Scientist: The target is the RRM domain of the single-stranded TG1-3 DNA-binding protein from Schizosaccharomyces pombe: NSIYVSGLSVTLTNEGLKEMFDAYNPTRARIAVRSLPPYIIRRIKLRGEQRRGRGFGFVSFANAEDQSRAIEEMNGKQVGDLTLVVKSAVF

The starting minibinder is: GYSRKVQRIIIRVGRRAKRYVRKNPGISAEIVRNAILFLMDEAIEEMDLSDEEKEQADEVTEMLERAGDNAYELAQELRARAEAAQ

Folding the sequences together gives this model.
Amino acid sequence: NSIYVSGLSVTLTNEGLKEMFDAYNPTRARIAVRSLPPYIIRRIKLRGEQRRGRGFGFVSFANAEDQSRAIEEMNGKQVGDLTLVVKSAVF
Amino acid sequence: GYSRKVQRIIIRVGRRAKRYVRKNPGISAEIVRNAILFLMDEAIEEMDLSDEEKEQADEVTEMLERAGDNAYELAQELRARAEAAQ
Repeated sequence: NSIYVSGLSVTLTNEGLKEMFDAYNPTRARIAVRSLPPYIIRRIKLRGEQRRGRGFGFVSFANAEDQSRAIEEMNGKQVGDLTLVVKSAVF
Repeated sequence: GYSRKVQRIIIRVGRRAKRYVRKNPGISAEIVRNAILFLMDEAIEEMDLSDEEKEQADEVTEMLERAGDNAYELAQELRARAEAAQ
């Protein structure tokens, strides 16, 4: 039970994405991150910095009811200057 | 050619992408491409890859990203090549 979410800031974190959907009791959230050479990734991690996102991610839920509510209520919602696209992501 | 671990990633992502398209009818090519990129990232994290293998997997990810609307077709082509190499 997952959703695809786009229209996200490239600075949003996994934690931020999960919090965005708190009303729907998410179990996990993962942003898609930009590809970088391994030595750059190591440097970012050593500095405690975050990798820039691709503007989309996925959120998981324990049940289909929470997933459906998230889609219905959040798809098309404005967050800052961006409009969320929230679609079903059944893998 | 790609390492065995990278080939396994390609095969897994291709299979999961096919299932994703089947289970989500009407989904746009852009979302399918983005799902493929996410599946690559997930598989790369799960596999214990060397730096060289990560570079190979990142190359595949970049090819899929550059393919745009053709990302699904490229993913299936890469999968077929990886399966043939086994």

Colleague: All structures and outcomes here are predicted, and none comes from a binding measurement.

Scientist: In the binder's third helix, Glu65 forms a salt bridge with target Arg54. What does E65W do?

Colleague: Predicted binding is weaker. Tryptophan rests against Arg54 but cannot pair with its charge, which probably explains the loss. The starting design remains the parent, the best design so far, which only a higher-ranking variant replaces.

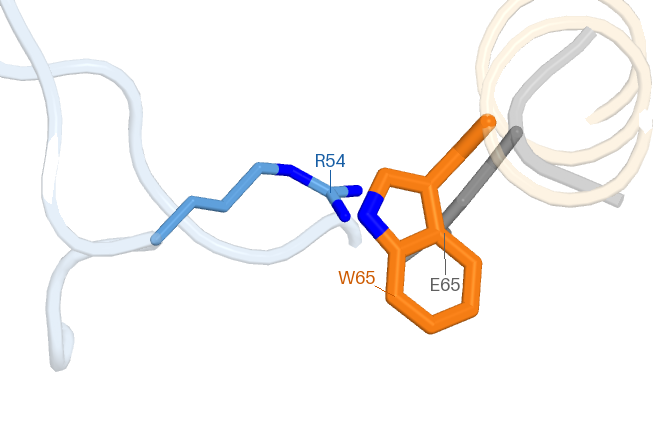
E65W beside target Arg54, with the old side chain gray, the new one orange and the target blue. Throughout, dashed lines are the polar contacts of just the one model drawn; the discussion ignores those that don't recur across predictions.

Scientist: Binder Glu45, in helix 2, pairs with target Arg30. What about E45D?

Colleague: Computed binding is essentially unchanged. Aspartate keeps the salt bridge, so the pairing seems to tolerate a shorter acid.

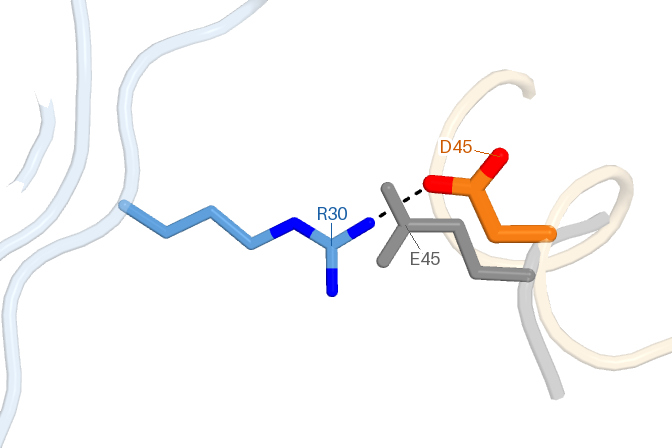
E45D with target Arg30.

Scientist: On the same helix, Leu37 only grazes target Arg54 and Phe56. How does L37Y fare?

Colleague: It ranks about level with the parent. Tyrosine settles against Arg54, but the fuller contact brings no evident benefit.

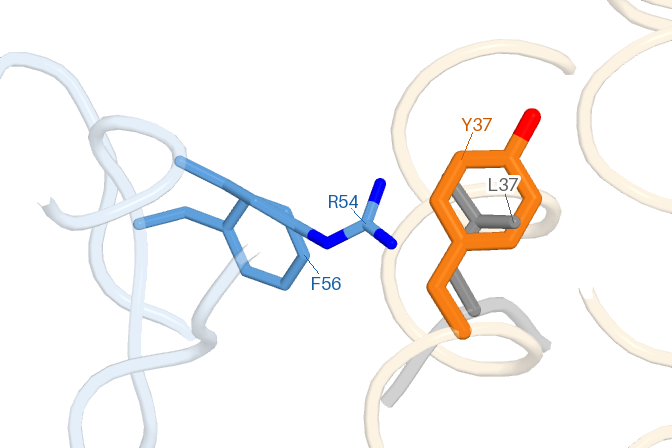
L37Y near target Arg54 and Phe56.

Scientist: Binder Lys23, in helix 1, lies against target Val90. What happens with K23I?

Colleague: Predicted affinity decreases. Isoleucine still touches Val90, but neighbouring binder Asn24 loses its hydrogen bond to the Val90 backbone. That may outweigh the packing gained elsewhere.

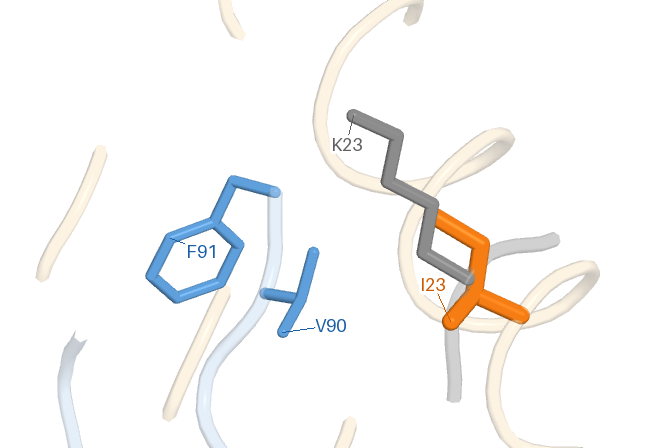
K23I with target Val90 and Phe91.

Scientist: And N24H, which replaces that loop asparagine bonded to the target's Val90 backbone?

Colleague: This variant ranks higher and becomes the parent. Histidine hydrogen-bonds to the backbone of target Ser88 and lies along Ser88, Ala89 and Val90, while binder Arg16 meets target Phe91. The ring probably helps by covering more of this stretch while still offering a polar group.

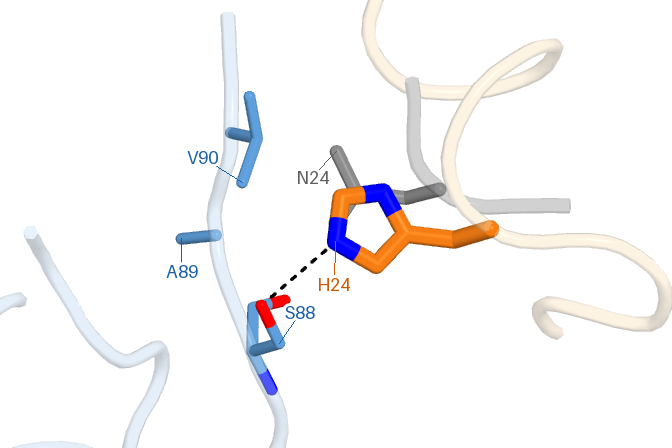
N24H alongside target Ser88, Ala89 and Val90.

Scientist: Binder Glu62, in helix 3, has no lasting contact with the target. What does E62I change?

Colleague: Predicted binding stays much the same. Isoleucine also finds no steady partner, consistent with a position outside the interface.

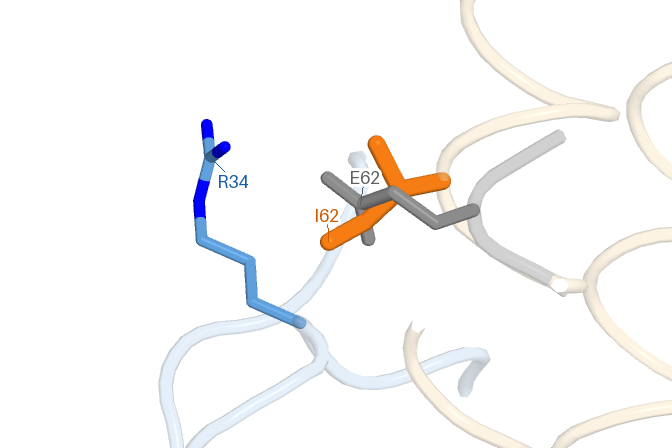
E62I with target Arg34.

Scientist: In helix 1, binder Tyr20 sits against target Ala89 and Phe91. How does Y20V compare?

Colleague: The ranking hardly moves. Valine keeps Phe91 but loses Ala89, and binder His24 gives up its bond to target Ser88. Gains elsewhere, including binder Ile31 against target Lys87, may compensate.

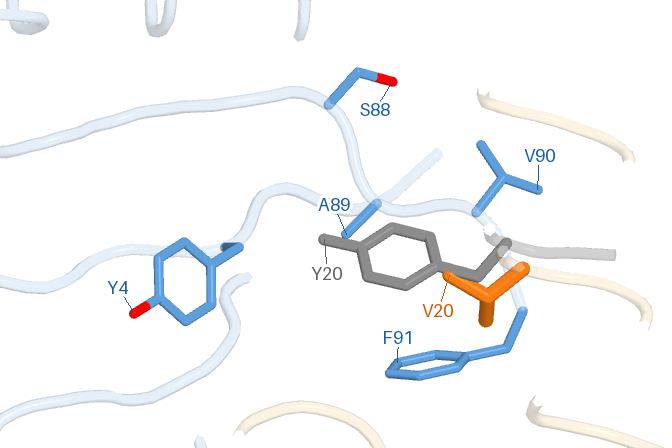
Y20V with target Tyr4 and Ser88 through Phe91.

Scientist: And Y20L, at that same tyrosine on target Ala89 and Phe91?

Colleague: Computed binding goes up, so Leu20 joins His24 in the parent. Leucine retains both contacts. As with valine, binder His24 loses its Ser88 bond and binder Asp51 pairs with target Arg42, so those changes do not distinguish the two. Leucine plausibly reaches farther than valine while fitting this nonpolar patch more easily than tyrosine.

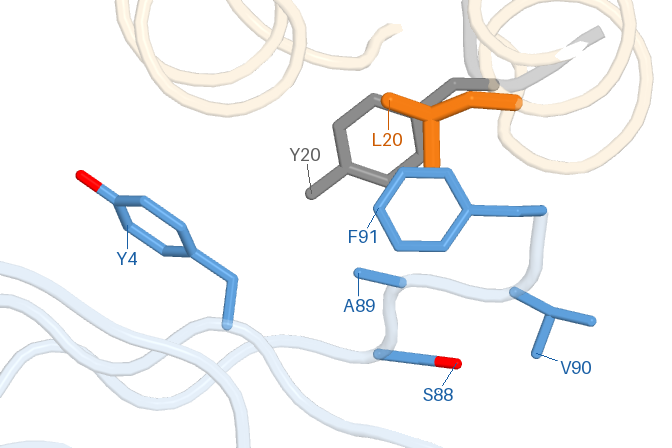
Y20L with target Tyr4 and Ser88 through Phe91.

Scientist: Back at binder Glu65 and its salt bridge to target Arg54, what does E65Y give?

Colleague: A large decrease in predicted affinity. Tyrosine touches Arg54 without the charge pairing, and the binder shifts, its Phe38 leaving target Ala32 and its Lys54 leaving target Pro38. Both aromatic substitutions suggest that the negative charge matters here.

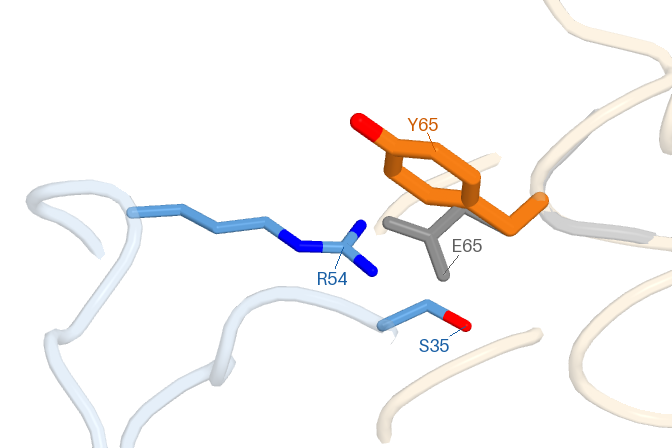
E65Y near target Ser35 and Arg54, with the old binder laid onto the new pose.

Scientist: Binder Arg16, in helix 1, now just brushes target Phe91. What if R16E reverses its charge?

Colleague: Computed binding holds steady. Glutamate is equally peripheral, probably why the charge matters little. Nearby, binder Lys23 takes over from Arg19 in bonding to the Phe91 backbone.

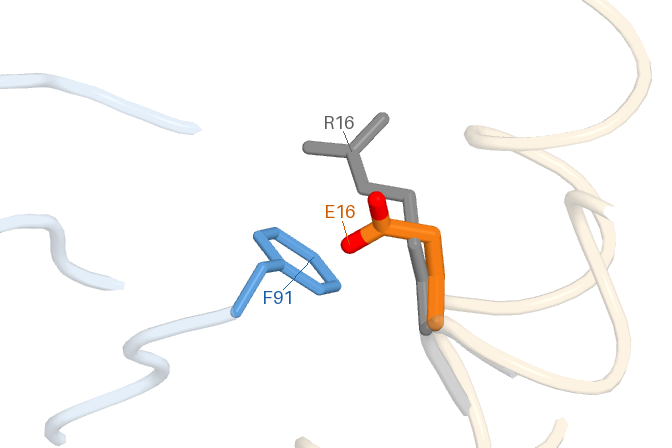
R16E beside target Phe91.

Scientist: Binder Ala35 touches target Phe91 from helix 2. What about A35F?

Colleague: It ranks roughly where the parent does. The ring reaches target Phe58 as well as Phe91, but binder Arg19 and Leu39 lose hold of Phe91. The added bulk seems to trade one set of contacts for another.

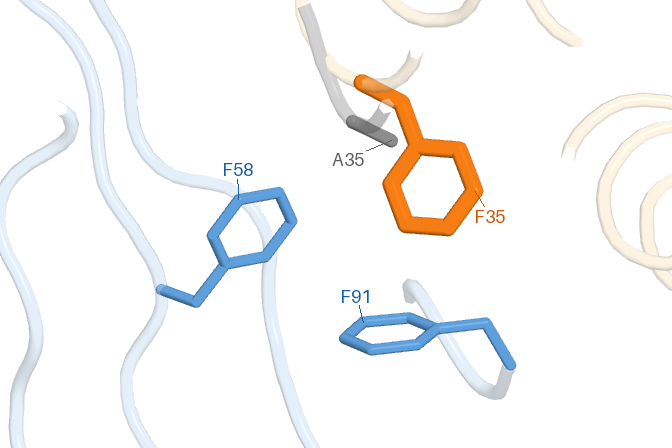
A35F with target Phe58 and Phe91.

Scientist: Binder Phe38, also in helix 2, covers target Arg30, Ile31, Ala32 and Phe58. How does F38V do?

Colleague: Predicted binding is far weaker. Valine still meets target Arg30, Ala32 and Phe58, and exchanges Ile31 for Phe56. That exchange alone hardly explains the drop, but a small branched side chain probably cannot fill the space as the broad ring does.

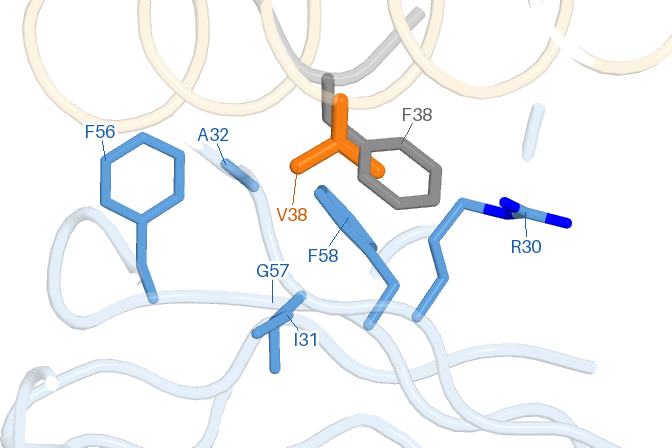
F38V among target Arg30, Ile31, Ala32, Phe56 and Phe58.

Scientist: One turn away, binder Asn34 hydrogen-bonds to target Tyr4 and nestles against Tyr4 and Phe56. What follows from N34I?

Colleague: Computed binding goes down sharply. Isoleucine touches target Ala32 instead, the binder moves, and its His24 comes away from target Ser88, Ala89 and Val90. The lost hydrogen bond may be needed to hold the binder in register.

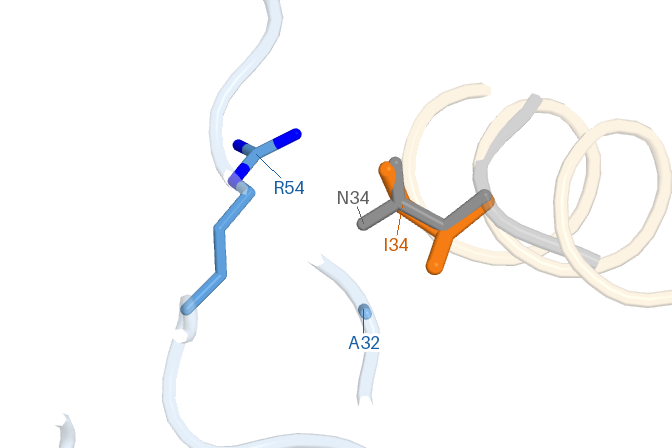
N34I near target Ala32 and Arg54, with the old binder laid onto the new pose.

Scientist: Binder Leu39, in helix 2, leans on target Phe91. And L39W?

Colleague: There is little change in predicted affinity. Tryptophan keeps that contact, while binder Arg19 loses Phe91 and binder Leu20 loses target Ala89. New contacts, such as binder Lys23 bonding to the Phe91 backbone, may balance those losses.

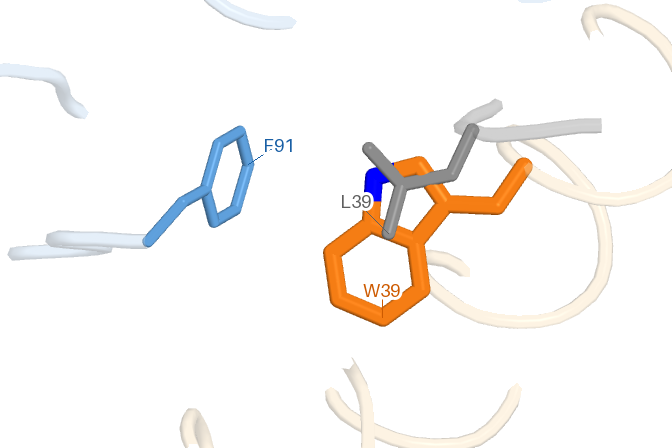
L39W beside target Phe91.

Scientist: What does N34M do in place of the binder asparagine that engages target Tyr4 and Phe56?

Colleague: The variant ranks far lower. Methionine reaches target Ala32 and Phe56 but makes no bond to Tyr4. The pose changes, breaking the salt bridges from binder Glu45 to target Arg30 and from binder Asp51 to target Arg42. A flexible nonpolar chain apparently cannot stand in for the amide.

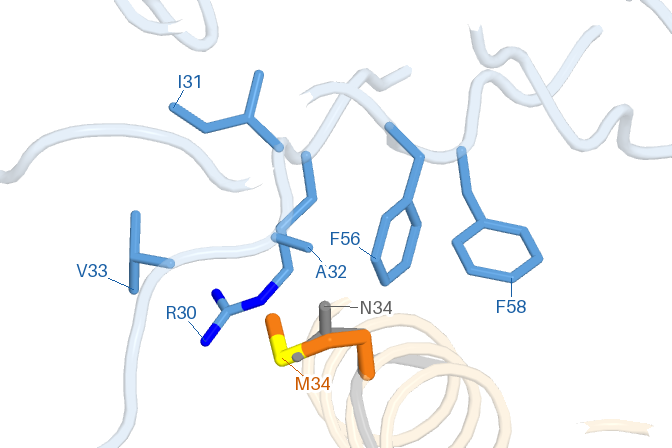
N34M with target Arg30 through Val33, Phe56 and Phe58, the old binder laid onto the new pose.

Scientist: And N34A, trimming that same partner of target Tyr4 and Phe56 to a methyl group?

Colleague: It is predicted to diminish binding greatly. The binder is displaced, with alanine against target Ala32, Phe56 and Phe58. Since small and large replacements both suffer, the missing bond to Tyr4 is a likelier cause than crowding.

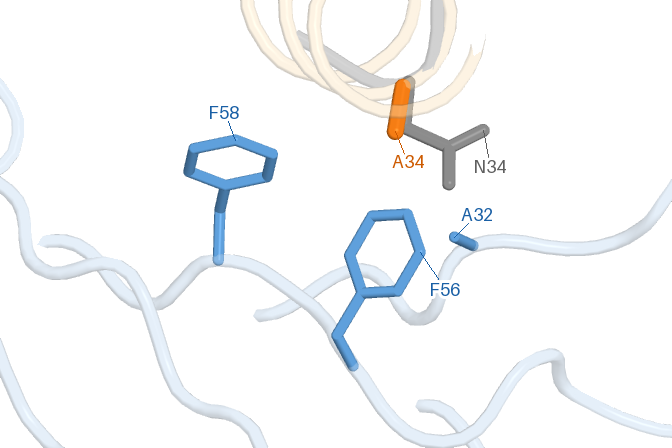
N34A with target Ala32, Phe56 and Phe58, the old binder laid onto the new pose.

Scientist: Binder Asp41, in helix 2, hydrogen-bonds to the backbone of target Val33. What comes of D41Q?

Colleague: Predicted binding is much stronger, and this variant becomes the parent. Glutamine bonds to the backbones of target Ile31 and Val33 and rests on Ala32 between them. It is longer than aspartate, and its amide can donate as well as accept hydrogen bonds, which probably suits this exposed backbone.

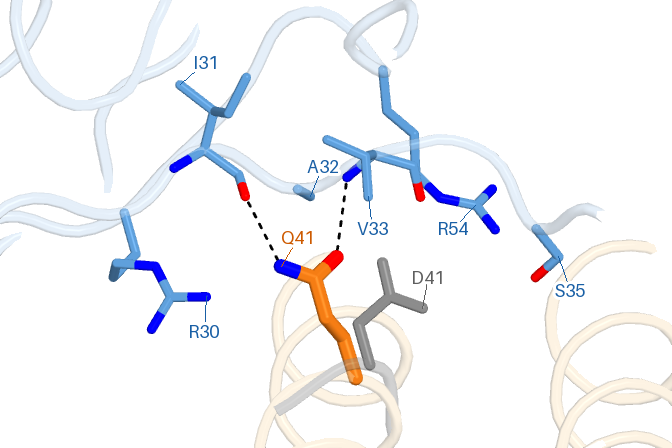
D41Q with target Arg30 through Val33, Ser35 and Arg54.

Scientist: In this parent, binder Asn34 still bonds to target Tyr4 and touches Phe56. How does N34I fare with Gln41 present?

Colleague: It ranks far lower. No reliable pose emerges, so its contacts cannot be described. Gln41 apparently does not make up for losing the asparagine.

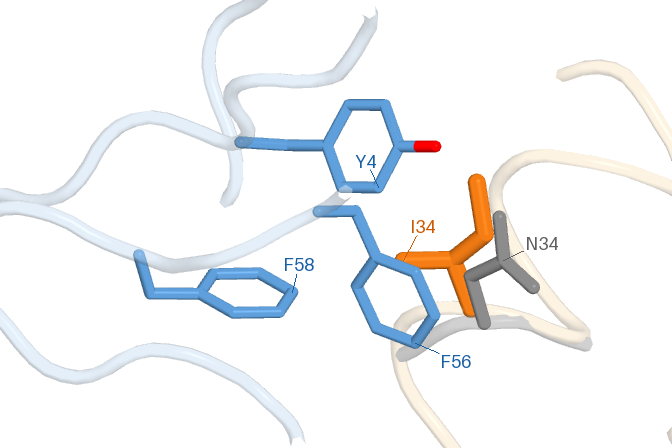
N34I with target Tyr4, Phe56 and Phe58, the variant laid onto the earlier design's pose.

Scientist: Which design ranks highest overall?

Colleague: The one carrying N24H, Y20L and D41Q. It ranks far above the start, and its interface is predicted with confidence: GYSRKVQRIIIRVGRRAKRLVRKHPGISAEIVRNAILFLMQEAIEEMDLSDEEKEQADEVTEMLERAGDNAYELAQELRARAEAAQ

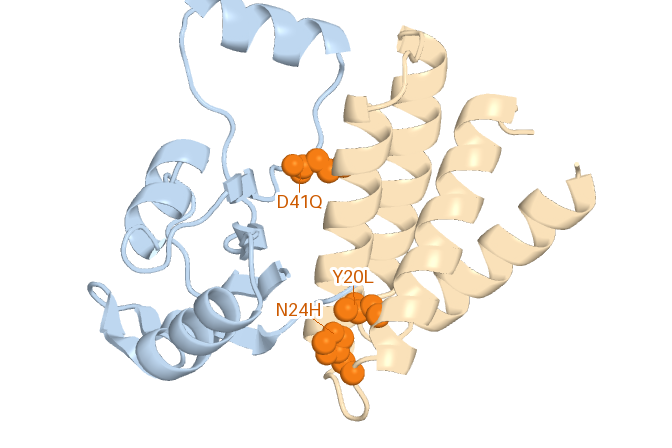
The final complex, with the target pale blue, the binder pale orange and the side chains that differ from the start as orange spheres.

Scientist: What does this target want from a binder?

Colleague: The predictions favor an interface centred on binder helix 2: asparagine at 34 to bond with target Tyr4, a broad ring at 38 over target Arg30, Ala32 and Phe58, and glutamine at 41 to bond with the target backbone at Ile31 and Val33. Along target Ser88 to Phe91, they favor leucine at binder position 20 and histidine at 24, with lysine preferred to isoleucine at 23. Acids suit the target's arginines, notably glutamate at 65 for Arg54, while either acid at 45 serves for Arg30.

The substitutions to avoid are nonpolar residues at 34, valine at 38 and aromatics at 65. Larger aromatic side chains at 35, 37 and 39 are tolerated but bring no predicted gain.